User: My target is a DUF1330 domain-containing protein from Campylobacterales, and my starting design is an 87-residue minibinder.

Target: MEKYTVVIEGTFNDNKMQSEEFAQYSKRSNANGEAHGGIVKNKFMIEGNLTQSNTPHFVILIEFPSKDAAKKAFSSEEYLSIIYLRDIIFKDVKILLPK

Starting design: MSERTREAIEVVKRLFEEMFLLPLDTSGKRGREGEIAVESSFIAVRLFRAVKRGEPRAIRIARRIRRRVRGFPELVELLEEILRLLQ

Computed backbone of the complex, before any changes:
């Protein structure tokens, strides 16, 4: 079974990086990812975009023990229970499954 | 809003970015330091509000966060700049 990296891109709603909603979402989503074997490999705050298209505020790379583990992490009961926080804090968020 | 207050708010925003960038390596390294960094984000929300409102408790809150994040020099540096701006 090969390790599998998920790519997360997101943009905060105004002042939501400094919110209790994001603090709670971060804590619970990190714990949930860890429970499924997820390891954060990289985090980037995005300064700019060389092509002038939409620019996310951040990118996160999370490595899981398998693609199935990654899918389970983002469909677990715990993760589903915090989606309402995700909807409050992010203007846009993508959880991308690379080939 | 005063220029010093606006400046302090911007440094607090950078504090949140640095807290976001902390390596929360969970491969057996979720120790006391990682837990402290996560918990400090909740306190930092209170700091953000207190700075925006010009509340005197902002200094006490910033000092508490600085103590909690002693293992993270980049965060300590930001907290020291915040304290300079508030004092």
């Amino acid at each position: 079974m090969e390790k599998y990296t998920v790519v997360i891109e997101g943009t905060f709603n105004d002042n939501k990086m400094q919110s209790e909603e994001f603090a709670q979402y971060s804590k619970r989503s990190n714990a949930n990812g860890e429970a499924h074997g997820g390891i954060v490999k990289n985090k980037f705050m995005i300064e700019g975009n060389l092509t002038q298209s939409n620019t996310p505020h951040f990118v996160i790379l999370i490595e899981f023990p398998s693609k199935d583990a990654a899918k389970k992490a983002f469909s677990s009961e715990e993760y589903l229970s915090i989606i309402y926080l995700r909807d409050i804090i992010f203007k846009d968020v993508k959880i991308l499954l690379p080939k | 809003m005063s220029e010093r207050t606006r400046e302090a708010i911007e440094v607090v925003k950078r504090l949140f970015e640095e807290m976001f960038l902390l390596p929360l390596d969970t491969s057996g390294k979720r120790g006391r330091e990682g837990e402290i960094a996560v918990e400090s984000s909740f306190i930092a929300v209170r700091l953000f509000r207190a700075v925006k409102r010009g509340e005197p408790r902002a200094i006490r809150i910033a000092r508490r966060i600085r103590r909690r994040v002693r293992g993270f020099p980049e965060l300590v540096e930001l907290l020291e700049e915040i304290l300079r701006l508030l004092q």

How does the binder sit?

Reply: Every structure and binding outcome here is computed, not measured. On binder helix 1, Phe20 lies among the target's Met17, Phe22, Lys43, Met45, Phe58 and Ile60, with a backbone hydrogen bond to Lys43. Binder Phe16, Glu17 and Leu21 flank it, and Thr26 in the following loop meets target Glu34. On helix 2, Val38, Phe42, Val45 and Phe48 line the target's stretch from Gln18 to Lys27, while binder Arg49 forms a salt bridge with target Glu20.

User: Taking that as the current lead, does editing the binder with Phe20→Leu/Leu21→Tyr/Phe42→Ser weaken the interaction?

Reply: Yes, the predicted interaction is far weaker. The candidate has no reliable placement, so its new contacts are unknown. Removing the binder's Phe20 and Phe42 rings plausibly costs nonpolar packing on both helices, though the tyrosine may also contribute.

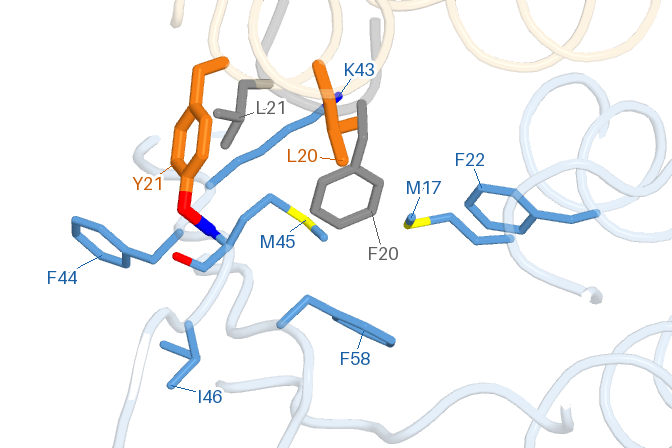
Phe20→Leu/Leu21→Tyr near target Met17, Phe22, Lys43 and Met45, with old side chains gray, new ones orange and target residues blue. The close-ups each come from a single predicted structure, whose polar contacts are dashed; the discussion ignores those that don't recur across predictions.

User: Would you expect Glu17→Asp/Leu22→Tyr/Phe42→His to help the binder engage?

Reply: No, it is predicted to hinder engagement greatly. The shorter Asp17 only grazes target Met17 and Met45. Binder His42 hydrogen-bonds to target Glu20 but gives up Gln24 and Lys27. The binder also loses its Arg49 salt bridge and much of Leu21's packing, apparently more than the new bond repays.

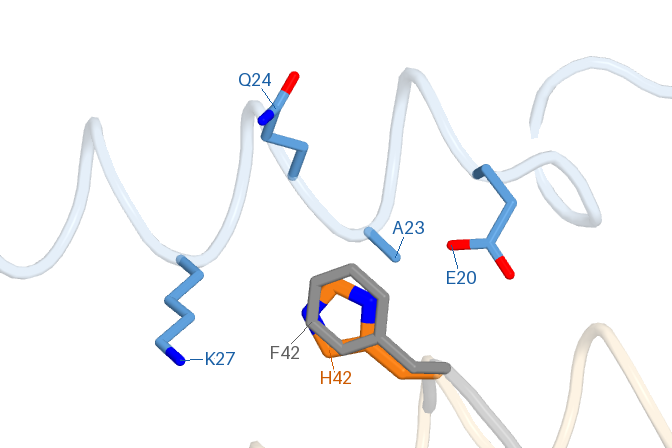
Phe42→His beside target Glu20, Ala23, Gln24 and Lys27.

User: Which binds more tightly, Phe20→Tyr/Thr26→Tyr/Phe42→Leu or the current lead?

Reply: The current lead, by a wide predicted margin. Binder Tyr20 loses target Met45, Phe58 and Ile60, suggesting that a hydroxyl suits this greasy patch poorly. Binder Tyr26 finds no lasting partner, Leu42 keeps only target Ala23, and the Arg49 salt bridge disappears.

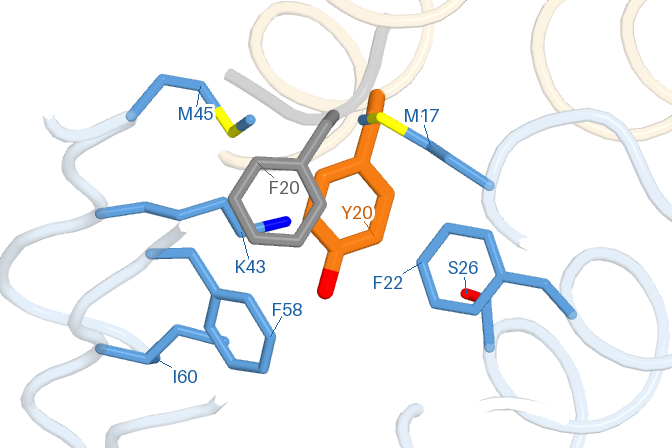
Phe20→Tyr among target Met17, Phe22, Met45, Phe58 and Ile60.

User: Does Phe16→Gln/Leu22→Asp/Arg30→Met weaken the interaction?

Reply: Yes, modelled binding falls sharply, and the candidate's position is uncertain. Of the replaced residues, only Phe16 has substantial contact, against target Met17 and Gln18. Trading its ring for a polar amide is a plausible cause, but it is not tested alone.

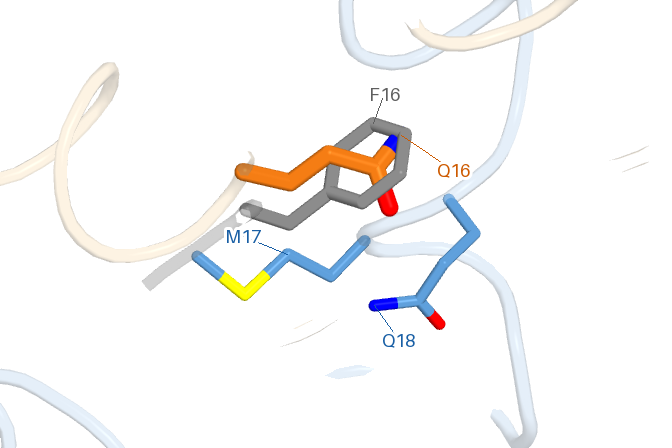
Phe16→Gln beside target Met17 and Gln18.

User: Would you expect Glu17→Asp/Ser41→Leu/Val45→Pro to help?

Reply: No, it is expected to hinder engagement. Binder Leu41 settles against target Ala23 and Pro45 adds target Gln18, but Asp17 slips back from target Met17 and Met45. Proline may strain helix 2, and binder Asp25 now approaches target Glu34, where like charges could repel.

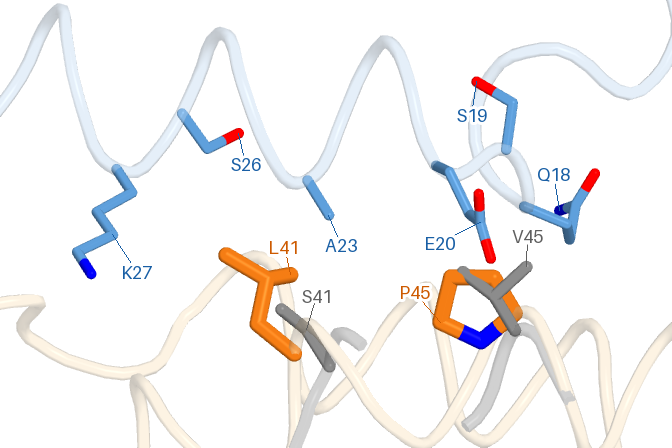
Val45→Pro/Ser41→Leu near target Gln18, Ser19, Glu20 and Ala23.

User: Compare Phe16→Tyr/Leu21→Phe/Ser27→Gly with the current lead: which binds more tightly?

Reply: The current lead is predicted to bind far more tightly. The candidate cannot be placed with confidence. Bulkier side chains might fit poorly where binder Phe16 meets target Met17 and Leu21 meets the target strand at Lys43 to Met45, while glycine could loosen the loop.

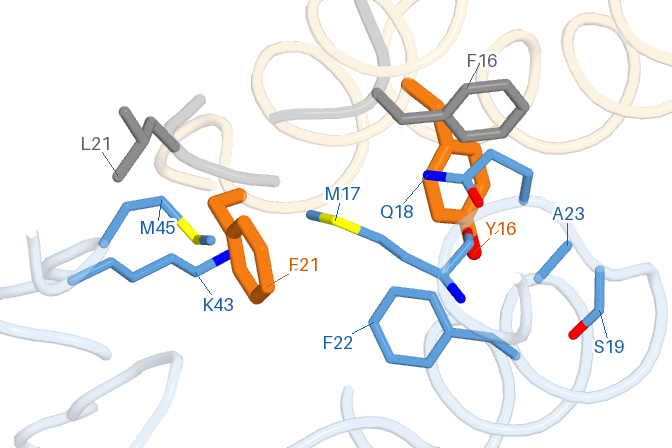
Leu21→Phe/Phe16→Tyr laid onto the earlier design's pose, near target Met17, Gln18, Lys43 and Met45.

User: Does Phe20→Ser/Asp25→Ser/Arg49→Ser weaken the interaction?

Reply: Yes, predicted binding is much weaker, with no dependable pose. Serine is probably too small and polar for the patch that binder Phe20 fills, and it lacks the charge that pairs Arg49 with target Glu20.

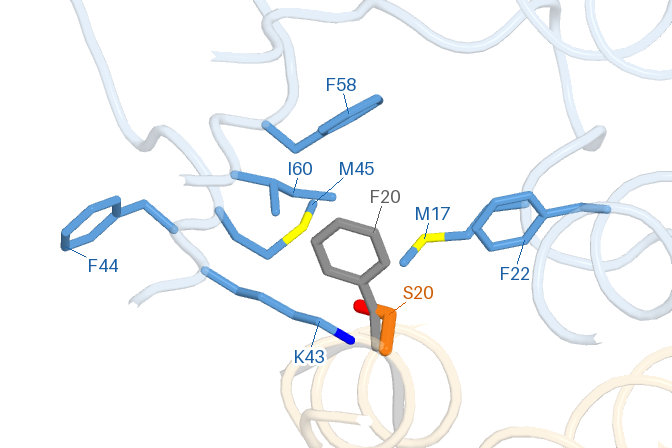
Phe20→Ser laid onto the earlier design's pose, among target Met17, Phe22, Met45 and Phe58.

User: Should Phe16→His/Arg30→Phe/Phe42→Tyr help engagement?

Reply: No, the prediction is far worse. Binder His16 keeps target Met17 and Gln18 and adds a hydrogen bond to the latter. Binder Tyr42 loses target Gln24, and Phe30, like the arginine before it, has no stable contact. These modest changes do not explain so large a drop.

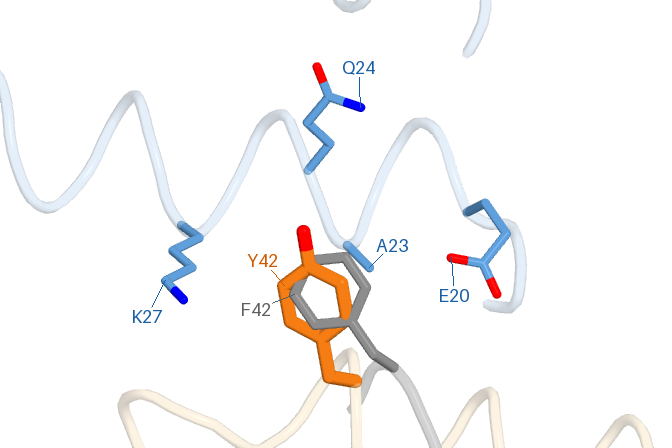
Phe42→Tyr beside target Glu20, Ala23, Gln24 and Lys27.

User: Which holds the target more tightly, Phe16→Tyr/Leu22→Phe/Arg30→Gln or the current lead?

Reply: The current lead, by a large computed margin. The candidate's binding arrangement is unresolved. Since binder Leu22 and Arg30 offer little contact to lose, suspicion falls on the hydroxyl added near target Met17 and Gln18, though nothing isolates it.

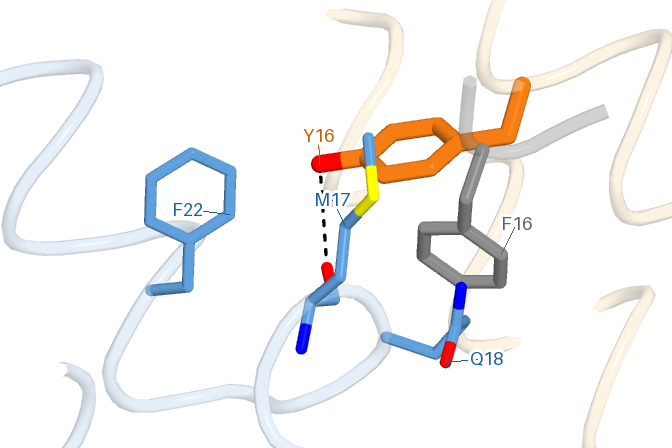
Phe16→Tyr beside target Met17, Gln18 and Phe22.

User: Does Leu22→Tyr/Arg30→Met/Phe42→Thr weaken the interaction?

Reply: Yes, it weakens the modelled interaction. Where binder Phe42 covers target Ala23, Gln24 and Lys27, threonine merely brushes Glu20 and Ala23, and the binder's Arg49 salt bridge goes. The new loop residues add little, so reduced coverage of the target helix is a reasonable explanation.

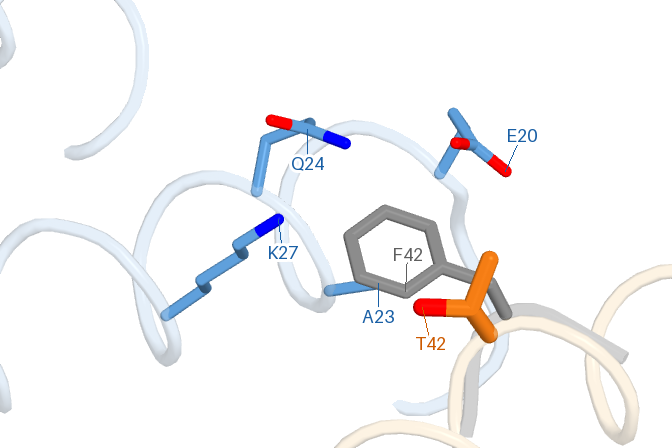
Phe42→Thr beside target Glu20, Ala23, Gln24 and Lys27.

User: Would you expect Leu22→Phe/Val45→Ala/Phe48→Leu to help?

Reply: No, engagement is predicted to suffer badly. Binder Ala45 still meets target Ser19 and Glu20, and Leu48 still meets target Gln18, although binder Glu17 loses target Met45. Smaller side chains may bury less surface, but the contacts leave the size of the loss unexplained.

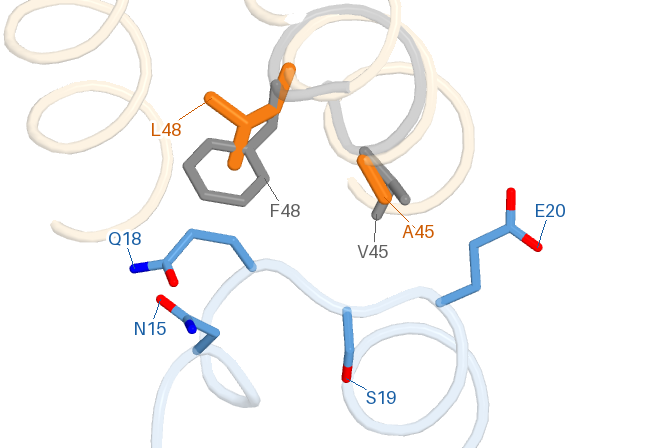
Val45→Ala/Phe48→Leu near target Asn15, Gln18, Ser19 and Glu20.

User: Compare Phe20→Val/Arg30→Gly/Val45→Tyr with the current lead: which binds more tightly?

Reply: The predictions strongly favor the current lead and give the candidate no trustworthy pose. Valine probably cannot reach as far toward target Phe58 and Ile60 as binder Phe20 does, and tyrosine may crowd target Ser19 and Glu20.

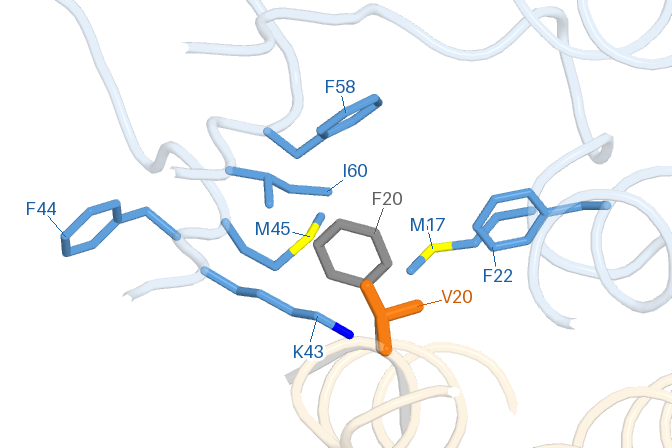
Phe20→Val laid onto the earlier design's pose, among target Phe22, Met45, Phe58 and Ile60.

User: Does Val11→Leu/Phe48→Tyr/Ile65→Leu weaken the interaction?

Reply: No, the predicted interaction tightens, and this candidate replaces the starting design as the current lead. Binder Tyr48 stays against target Gln18 and adds a hydrogen bond to Asn15, which phenylalanine's side chain cannot make. Binder Leu22 gains a backbone hydrogen bond to target Lys43, and Phe42 reaches target Glu20. Leu11 and Leu65 have no lasting target contact but might adjust the binder's own packing, so the credit cannot go to tyrosine alone.

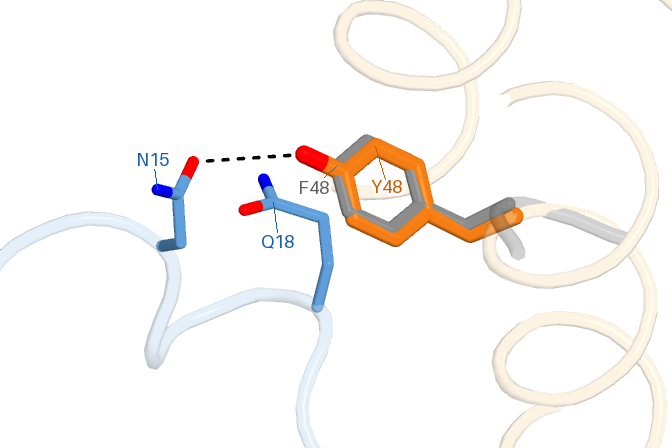
Phe48→Tyr beside target Asn15 and Gln18.

User: Would you expect Thr26→Ile/Val45→Ile/Arg46→Glu to help this new lead?

Reply: No, it is expected to hinder engagement. In the current lead, Thr26 hydrogen-bonds to target Glu34, whereas isoleucine only skims target Asn30. Binder Leu22 also loses its backbone bond to target Lys43. Binder Ile45 keeps valine's partners and Glu46 makes no steady contact, so the visible losses lie in the loop, though their cause is uncertain.

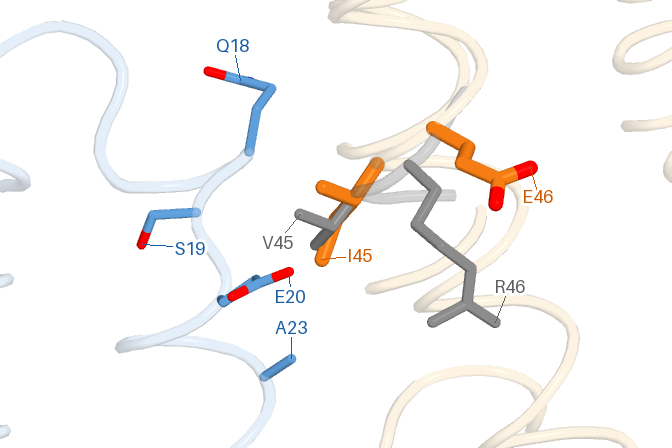
Val45→Ile/Arg46→Glu near target Gln18, Ser19, Glu20 and Ala23.

User: Which binds more tightly, Phe16→Gln/Phe20→Met/Val38→Glu or the current lead?

Reply: The current lead has far stronger predicted binding. Binder Gln16 loses target Met17, while Met20 gains target Phe12 but no longer packs against Lys43 or Ile60. Binder Glu38 hardly reaches target Lys27 despite their opposite charges, and Tyr48 loses its hydrogen bond. Flexible chains seem to be poor substitutes for the helix 1 rings.

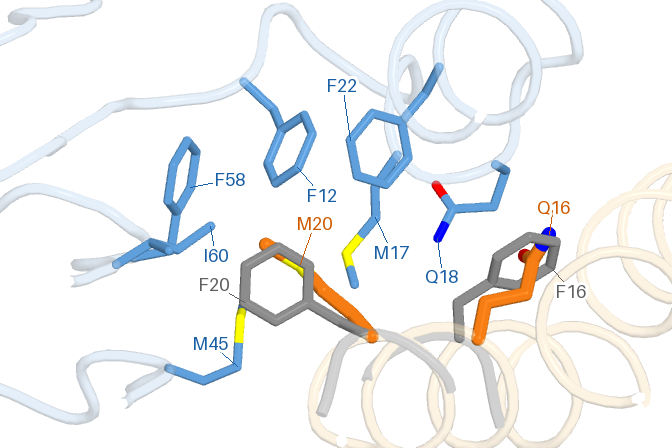
Phe20→Met/Phe16→Gln among target Phe12, Met17, Gln18, Phe22 and Ile60.

User: Does Thr26→Val/Ser41→Val/Lys52→Arg weaken the interaction?

Reply: No, the modelled interaction tightens, and these edits join the current lead. Binder Val26 trades hydrogen bonds with target Glu34 for packing against Lys27 and Ala31, so those bonds appear dispensable. Binder Val41 rests on target Ala23, which serine only grazes, and Arg52 lightly touches target Asn15. Added nonpolar contact along the target helix may explain the gain, though no edit is isolated.

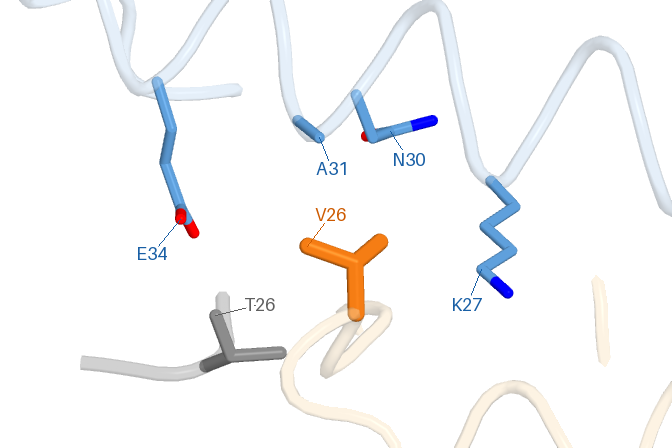
Thr26→Val with the old binder laid onto the new pose, near target Lys27, Asn30, Ala31 and Glu34.

User: Would you expect Leu21→Ile/Leu22→Ile/Tyr48→Phe to help?

Reply: No, predicted engagement is about the same, so the current lead stays. Binder Ile21 sits more loosely on the target strand, Ile22 keeps the backbone bond to target Lys43, and Phe48 retains target Gln18 without bonding to Asn15. Tyrosine's hydrogen bond therefore looks nonessential, at least alongside these edits.

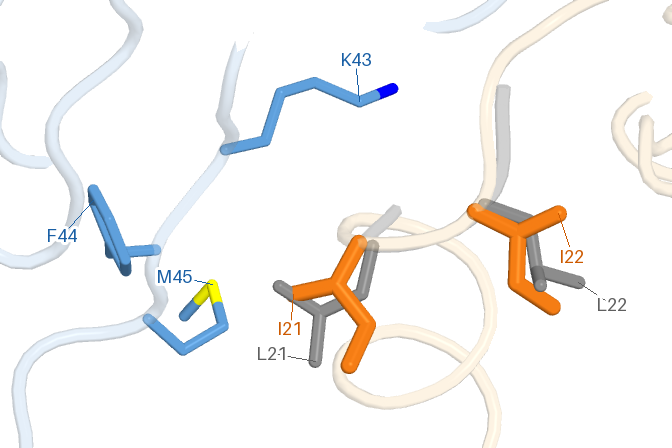
Leu21→Ile/Leu22→Ile beside target Lys43, Phe44 and Met45.

User: Which design comes out best overall?

Reply: The one carrying Val11→Leu/Phe48→Tyr/Ile65→Leu and Thr26→Val/Ser41→Val/Lys52→Arg. It is predicted to bind far better than the start, with a confidently modelled interface.

Final design: MSERTREAIELVKRLFEEMFLLPLDVSGKRGREGEIAVESVFIAVRLYRAVRRGEPRAIRIARRLRRRVRGFPELVELLEEILRLLQ

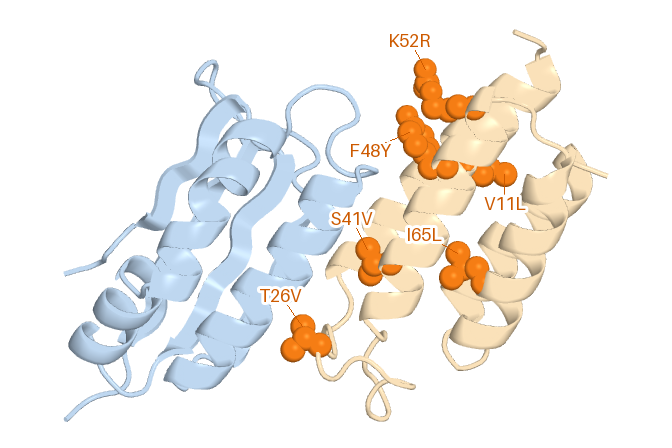
The whole final complex, with the target pale blue, the binder pale orange and side chains that differ from the start as orange spheres.

User: What does this target want from a binder?

Reply: The predictions favor phenylalanine at binder position 20, filling the hydrophobic patch of target Met17, Phe22, Met45, Phe58 and Ile60. They also favor binder Phe16 against target Met17 and Gln18, and Phe42 along the target helix. Binder Glu17 reaches the target's Met17 and Met45, while leucine or isoleucine serves at positions 21 and 22, beside the backbone hydrogen bonds to target Lys43.

Around these, the favored design has compact valines at 26, 38, 41 and 45 and an aromatic ring at 48 against target Gln18. Its Leu24 meets target Ser26 and Asn30, and its Arg32 pairs with target Glu34.

The predictions argue against shrinking the binder's Phe16, Phe20 or Phe42 or making them more polar, even by a hydroxyl. Candidates that shorten Glu17 or replace Val45 also fare worse. Because the edits always come in groups, each of these preferences remains an inference.